Interviewer: The starting design is an antibody Fv: VH: QVQLVQSGAEVKKPGSSVKVSCKASGYTFDIQINSWVRQAPGQGLEWMGRIIADFDFRNYAQKFQGRVTITADKSTSTAYMELSSLRSEDTAVYYCARDELLGGKYIVMAYWGQGTTVTVSS VL: QSVLTQPPSASGTPGQRVTISCSGSSSIDGRFSVNWYQQLPGTAPKLLIYDNKRRARGVPDRFSGSKSGTSASLAISGLQSEDEADYYCAAIDRSLNEDVFGGGIKLTVL

Its target is translation initiation factor IF-1 from Coxiella burnetii: MAKEESIEMQGTVVDSLPNTTFRVKLENGHVVTAHISGRMRKHYIRILTGDAVTVELTPYDLTRGRIVYREAGKKPPTSKAEE

Modelled complex:
């Protein structure tokens, strides 16, 4: 069983890099370089600065991770009018 | 320069537990990673486990699974190792090490404490 | 069985070049780093080499590391009396998911 080989942490995207790669500030305050998962790439999930994400890391490389989930952010406006 | 200072030597009876502390001083790195390694008299080095405090992650060698508990207090830069159900073959020098991300990605045991002698005898 | 195997001893004379070996089982592959540690008599280990060949800070150039497949070597050129110590290779055993040390090799400087 490969328990504790994968670490999942919440974070906020703080910068976009080439090749669907991002800097993410994790909830523990550390910043990692993360790429979007293949599943998210296939579903055309766009990641923007400020997005809340879940990052998967290994204990053997704590400077890099994989974005495996984007939490719901700000919903698109449904109309311009509002009172 | 980083300096690791461990707690003093201990004499224990079989069946008891020992808890060794390891305090880092000087400038330490962003992520607190500690390994514990022991060395029985006349024998080689034996890795016991690692804690990555910032990620609340622990990994223990199978030989010690169930008997070893590694903890850390990041606010005091102190790591602890507790070994329970002691036997005479647990007589050894116990070293703490501070792991470092060298070259940006290689976790290695870069700094070592002076060692703590634990003697288990009846 | 040990995942990393080292001969129990080696010797050399001052000024010589000596090579200290470390052989890994199939669970140690070329993607994992081999590290080398020096332990002087009565002292804690000290990191010499990481990632197969990179010298730790303050380690003299006469220490060099290499790796081919699952075999690793530490070479010490210009051997000095202060190099008399135990030398350990270390790596990650993928089958156990643990850091492991070789059995150590006692280097005597004659």
């Amino acid at each position: 069983m490969a328990k504790e080989e994968s670490i999942e942490m919440q974070g906020t995207v703080v910068d976009s890099l080439p090749n669907t790669t991002f800097r993410v500030k994790l909830e523990n305050g550390h910043v990692v370089t993360a790429h979007i998962s293949g599943r998210m790439r296939k579903h055309y999930i766009r990641i923007l600065t400020g997005d809340a994400v879940t990052v998967e890391l290994t204990p053997y490389d704590l400077t890099r991770g994989r974005i495996v989930y984007r939490e719901a952010g700000k919903k698109p406006p449904t109309s311009k009018a509002e009172e | 320069q980083v300096q690791l200072v461990q707690s003093g030597a201990e004499v224990k009876k079989p069946g008891s537990s020992v808890k060794v502390s390891c305090k880092a001083s000087g400038y330490t790195f962003d992520i607190q990673i500690n390994s514990w390694v022991r060395q029985a008299p006349g024998q080689g080095l034996e890795w016991m486990g690692r804690i990555i405090a910032d990620f609340d992650f622990r990994n223990y060698a199978q030989k010690f699974q169930g008997r070893v508990t590694i903890t850390a207090d990041k606010s005091t830069s102190t790591a602890y190792m507790e070994l329970s159900s002691l036997r005479s073959e647990d007589t050894a020098v116990y070293y703490c090490a501070r792991d470092e991300l060298l070259g940006g990605k290689y976790i290695v045991m870069a700094y070592w404490g002076q060692g703590t002698t634990v003697t288990v005898s009846s | 069985q040990s995942v990393l195997t080292q001969p129990p001893s080696a010797s050399g004379t001052p000024g010589q070049r000596v090579t200290i070996s470390c052989s890994g089982s199939s669970s140690i592959d070329g993607r994992f780093s081999v590290n080398w540690y020096q332990q002087l008599p009565g002292t804690a280990p000290k990191l010499l080499i990481y990632d197969n060949k990179r010298r730790a800070r303050g380690v003299p150039d006469r220490f060099s590391g290499s790796k081919s497949g699952t075999s690793a070597s530490l070479a010490i050129s210009g051997l000095q009396s202060e190099d008399e110590a135990d030398y350990y290779c270390a790596a990650i055993d993928r089958s156990l998911n643990e850091d492991v040390f070789g059995g150590g090799i006692k280097l005597t400087v004659l």

Numbering each chain sequentially, how does the antibody sit?

Designer: Every structure and binding effect here, however plausible, is computed rather than measured. Heavy F55, in CDR-H2, lies against a hydrophobic patch of target I7, M9, L26, L57 and L62. Heavy I31, I52, F57 and I107 between them cover target I7, H30, P59, Y60 and L62, while heavy D54 hydrogen-bonds to target N28 and H30. Light I92 rests on target Y60, and light N97 hydrogen-bonds to target E5 and Y60.

Interviewer: With that as the template, our best design so far, what do heavy D54T, heavy F57L and light N97Y do?

Designer: Computed binding goes down sharply. The mutations replace two hydrogen-bonding side chains and the ring covering target I7 and P59, but no reliable pose emerges to show which matters.

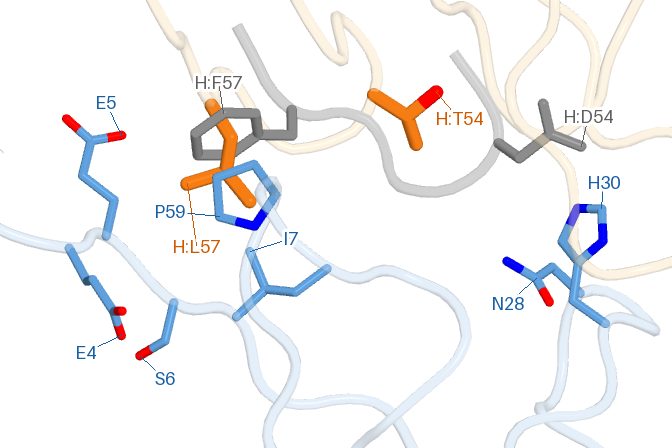
Heavy F57L and D54T near target I7, N28, H30 and P59, with old side chains gray, new ones orange and target residues blue. Throughout, dashed lines are the polar contacts of just the one model drawn; the text counts only contacts that most of the models share.

Interviewer: What about heavy I31A, heavy F55Y and light N97F?

Designer: The design ranks about level. Heavy Y55 keeps the hydrophobic patch and reaches target N28 and H30, while the smaller heavy A31 loses target L62. Light F97 trades hydrogen bonds for packing against target P59 and Y60. Gains and losses may cancel.

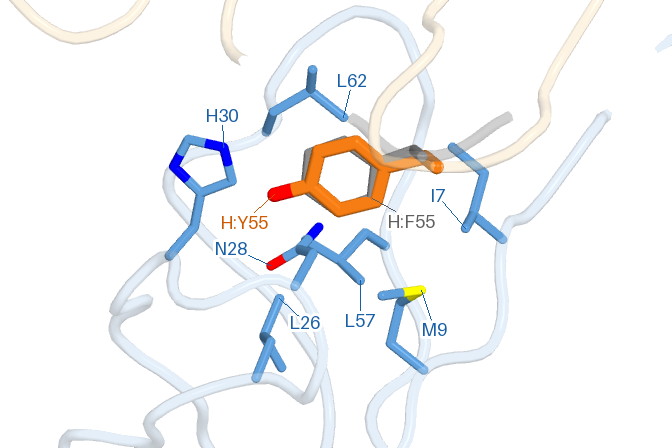
Heavy F55Y among target I7, M9, L26, N28 and H30.

Interviewer: And heavy F55Y with heavy L101Y and light I92V?

Designer: The calculation has no real preference. Heavy Y55 again covers the patch, heavy Y101 meets target L62, and light V92 still touches target Y60. Heavy D54, however, lets go of target H30.

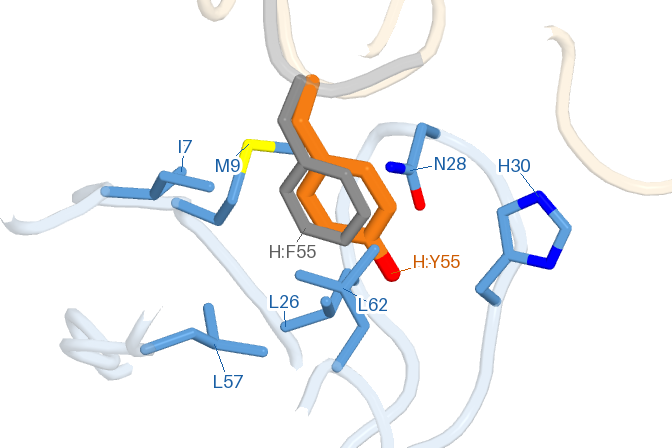
Heavy F55Y beside target L26, N28, L57 and L62.

Interviewer: How do heavy N59L and I107W fare?

Designer: Computed binding holds steady. Heavy L59 leans on target E5, and heavy W107 keeps target Y60 and L62 while hydrogen-bonding to the backbone of target P59. Extra contacts need not raise predicted affinity.

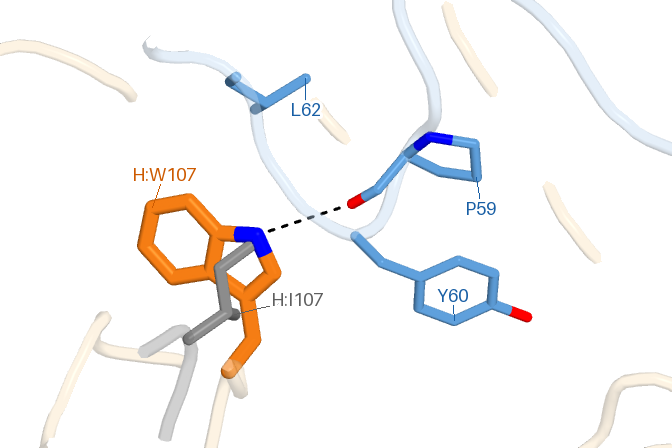
Heavy I107W with target P59, Y60 and L62.

Interviewer: What follows from heavy F55H, R58I and I107M?

Designer: That design is far inferior by the score, and cannot be placed with confidence. Histidine is more polar than phenylalanine and may suit the hydrophobic patch poorly, though the other mutations could contribute.

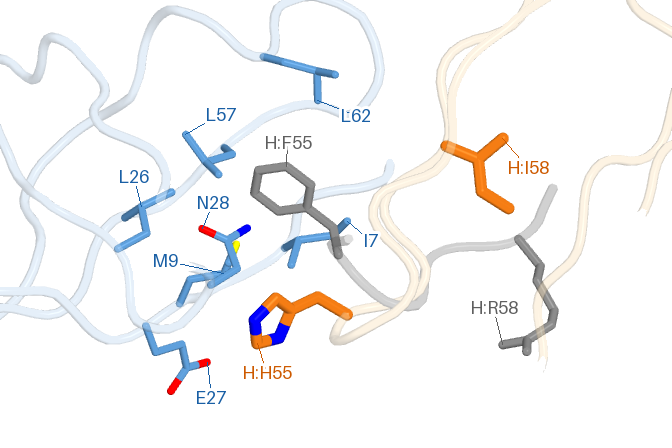
Heavy F55H and R58I with target I7, M9, L26 and L57.

Interviewer: Suppose we take heavy D54Y, heavy K105H and light I92V?

Designer: It ranks far lower, with no dependable pose. Light V92 is tolerated in an earlier design, and heavy K105 only grazes target Y60 and D61. I suspect the bulky tyrosine replacing heavy D54 beside target N28 and H30, but it is not isolated.

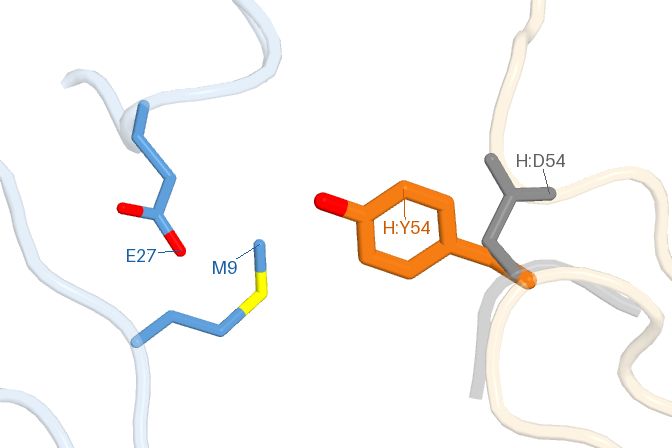
Heavy D54Y with target M9 and E27, the old binder overlaid on the new pose.

Interviewer: What does heavy F29S do alone?

Designer: Computed binding goes up, and this becomes the template. Neither side chain touches the target steadily, so contacts do not explain it. Removing a large ring might let CDR-H1 settle differently.

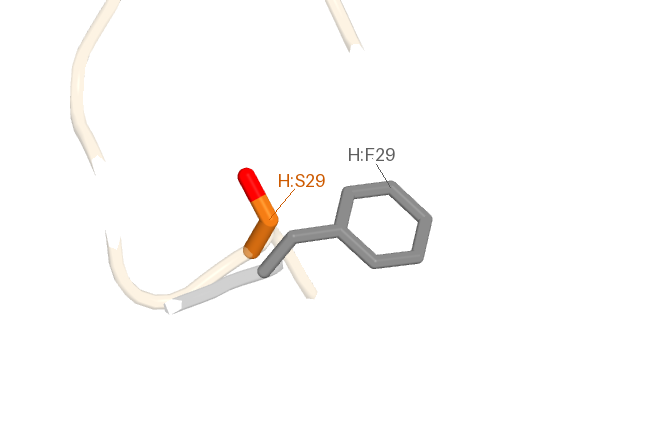
Heavy F29S, with no target residue near enough to draw.

Interviewer: On that template, what about heavy F57Y and light N97M?

Designer: The rank hardly moves. Heavy Y57 keeps target I7 and P59 and adds a hydrogen bond to the backbone of target E4. Light M97 retains the template's backbone bond to target Y60, while heavy D54 loses its bond to target H30.

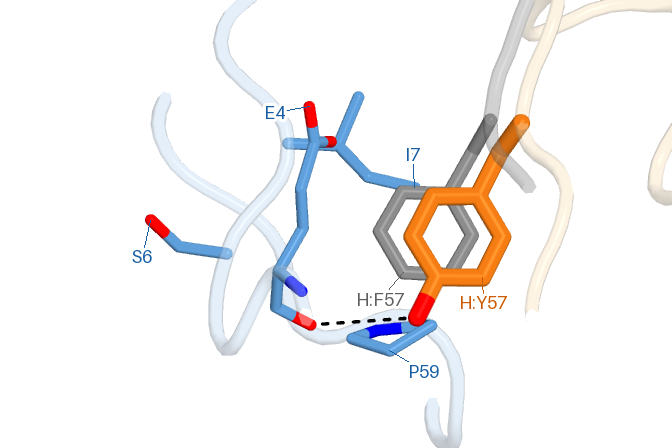
Heavy F57Y near target E4, I7 and P59.

Interviewer: And heavy I33P?

Designer: It is neither favored nor disfavored. Proline gives up a glancing contact with target L62, where heavy L101 takes over from heavy I107. The isoleucine at heavy 33 seems dispensable.

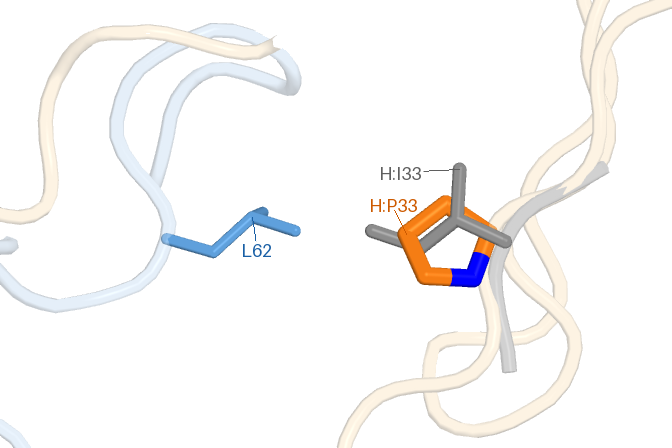
Heavy I33P beside target L62.

Interviewer: How does heavy D54Q compare?

Designer: It is about equal by the score. Glutamine keeps the backbone hydrogen bond to target N28 but loses target H30, which heavy F55 now touches. The aspartate's bond to that histidine therefore looks optional.

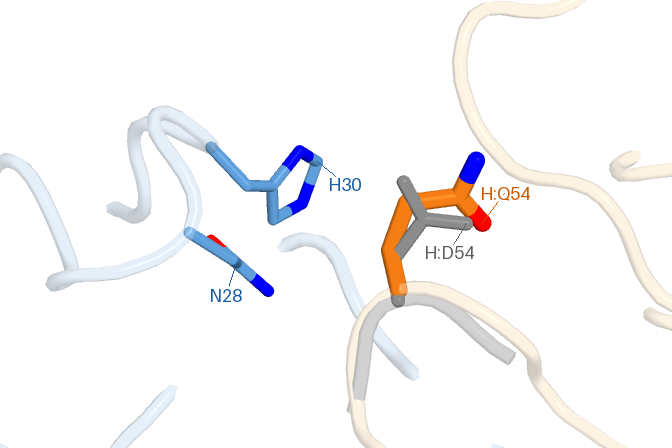
Heavy D54Q with target N28 and H30.

Interviewer: What happens with heavy I31L, F57Y and D99L?

Designer: The calculation favors this design, making it the template. Heavy Y57 keeps the ring packing and hydrogen-bonds to target E5, whose carboxylate suits a hydroxyl donor. Heavy L31 holds target H30 but leaves target L62, and heavy 99 has no steady contact before or after. The bond from heavy D54 to target H30 disappears, as does light N97's backbone bond to target Y60. No single mutation can take the credit.

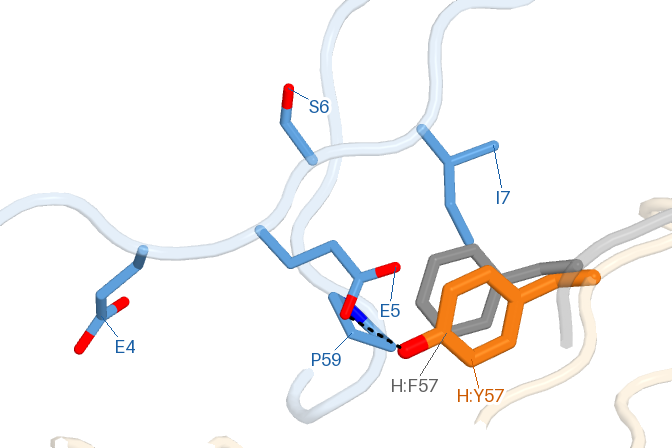
Heavy F57Y alongside target E5, I7 and P59.

Interviewer: From there, what about heavy I107S, light R54K and light R94F?

Designer: Computed binding is essentially unchanged. Serine gives up most packing on target Y60 and L62, but light F94 and heavy R50 engage that tyrosine, perhaps compensating. Light R94's salt bridge to target E4 goes, and light 54 stays outside the interface.

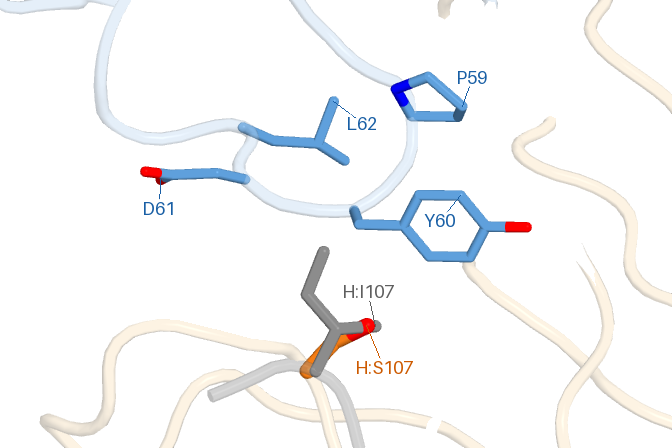
Heavy I107S by target P59, Y60, D61 and L62.

Interviewer: And heavy D54H with light I92Y and R94L?

Designer: The combination is strongly disfavored. Yet heavy H54 adds contacts with target N28, and both new light residues lie against target Y60. The salt bridge to target E4 is lost, along with heavy Y57's packing on target E5. Since the previous design loses that bridge harmlessly, the contacts explain this drop poorly.

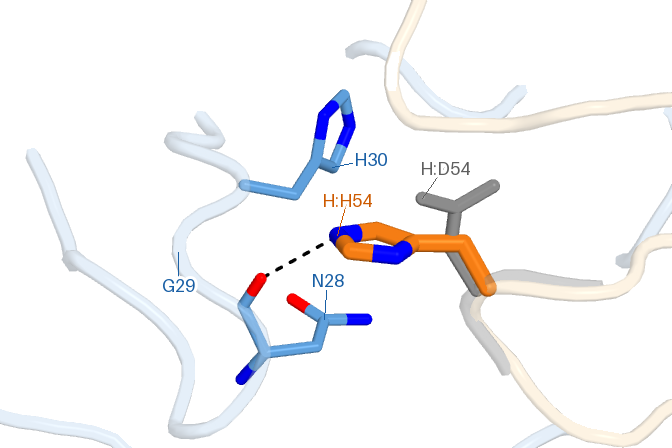
Heavy D54H near target N28, G29 and H30.

Interviewer: What does light N97A do?

Designer: It ranks alongside the template. Alanine cannot make asparagine's hydrogen bonds to target E5 and Y60, and heavy Y57's bond to target E5 also goes. These bonds may contribute little, perhaps because water can replace them.

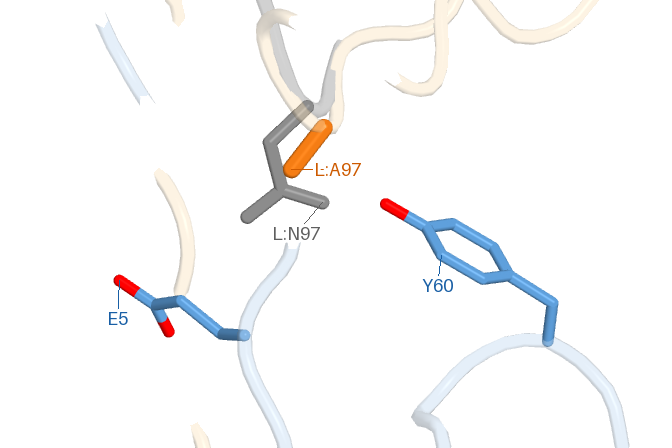
Light N97A with target E5 and Y60.

Interviewer: How about heavy F55V, heavy I107W and light N97H?

Designer: Computed binding falls steeply, leaving no trustworthy pose. Heavy W107 and several replacements at light 97 are tolerated elsewhere, so suspicion falls on valine, probably too short to span the patch under heavy F55.

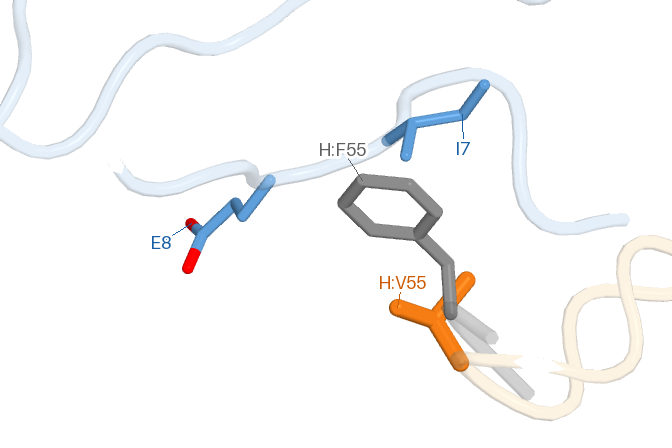
Heavy F55V with target I7 and E8, the old binder overlaid on the new pose.

Interviewer: What about the reversal, heavy Y57F?

Designer: It is roughly tied with the template. Phenylalanine loses the bond to target E5 but still covers target I7 and P59. The hydroxyl alone is thus unlikely to explain the gain from heavy I31L, F57Y and D99L.

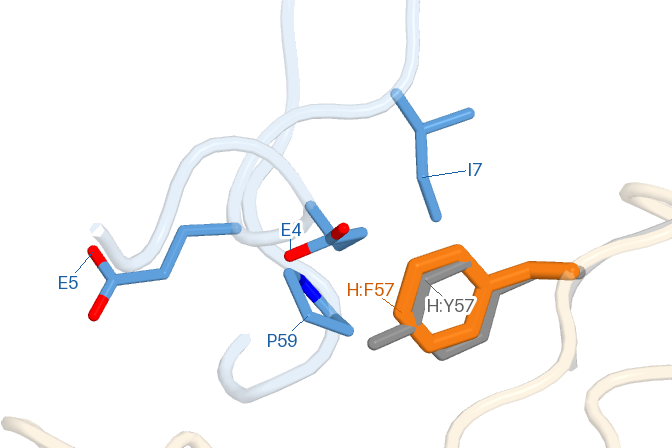
Heavy Y57F near target E4, E5, I7 and P59.

Interviewer: And heavy I107T with light I28L?

Designer: This design is slightly superior by the score and becomes the template. Threonine only brushes target Y60, both it and heavy F55 lose target L62, and light 28 makes no steady contact either way. The contacts do not account for the small gain.

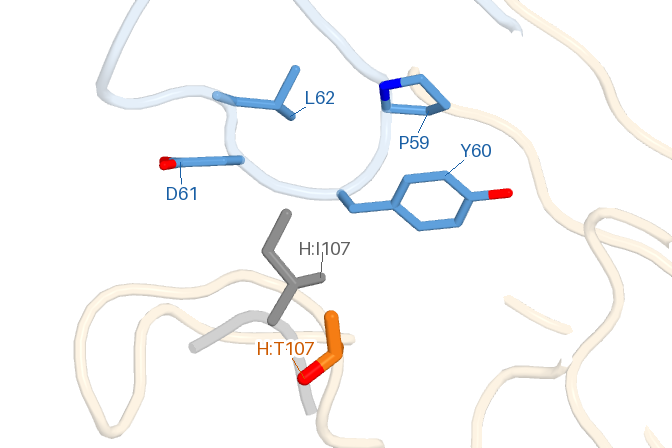
Heavy I107T beside target P59, Y60, D61 and L62.

Interviewer: Which design ranks highest overall?

Designer: The one carrying heavy F29S, I31L, F57Y, D99L and I107T, plus light I28L: VH: QVQLVQSGAEVKKPGSSVKVSCKASGYTSDLQINSWVRQAPGQGLEWMGRIIADFDYRNYAQKFQGRVTITADKSTSTAYMELSSLRSEDTAVYYCARLELLGGKYTVMAYWGQGTTVTVSS VL: QSVLTQPPSASGTPGQRVTISCSGSSSLDGRFSVNWYQQLPGTAPKLLIYDNKRRARGVPDRFSGSKSGTSASLAISGLQSEDEADYYCAAIDRSLNEDVFGGGIKLTVL

It ranks far above the start, and its interface is predicted with moderate confidence.

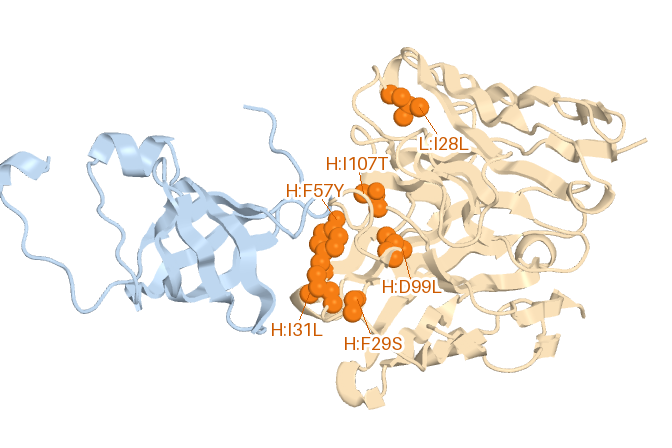
The whole final complex, target pale blue and binder pale orange, with side chains that differ from the start as orange spheres.

Interviewer: So what does this target want from a binder?

Designer: The predictions favor a hydrophobic center built on CDR-H2. Heavy 55 suits phenylalanine or tyrosine against target I7, M9, L26 and L57, and either ring serves at heavy 57 over target I7 and P59. Around them, heavy L31, I52 and Y106 cover target L62, while light I92 and R94 meet target Y60. Heavy 54 holds its backbone bond to target N28 as aspartate or glutamine. Heavy 107 and light 97 accept both large and small side chains.

Away from the interface, serine at heavy 29 is the only mutation favored on its own. The predictions argue against histidine or valine at heavy 55, and threonine, tyrosine or histidine at heavy 54, although each of those warnings comes from a design with several mutations.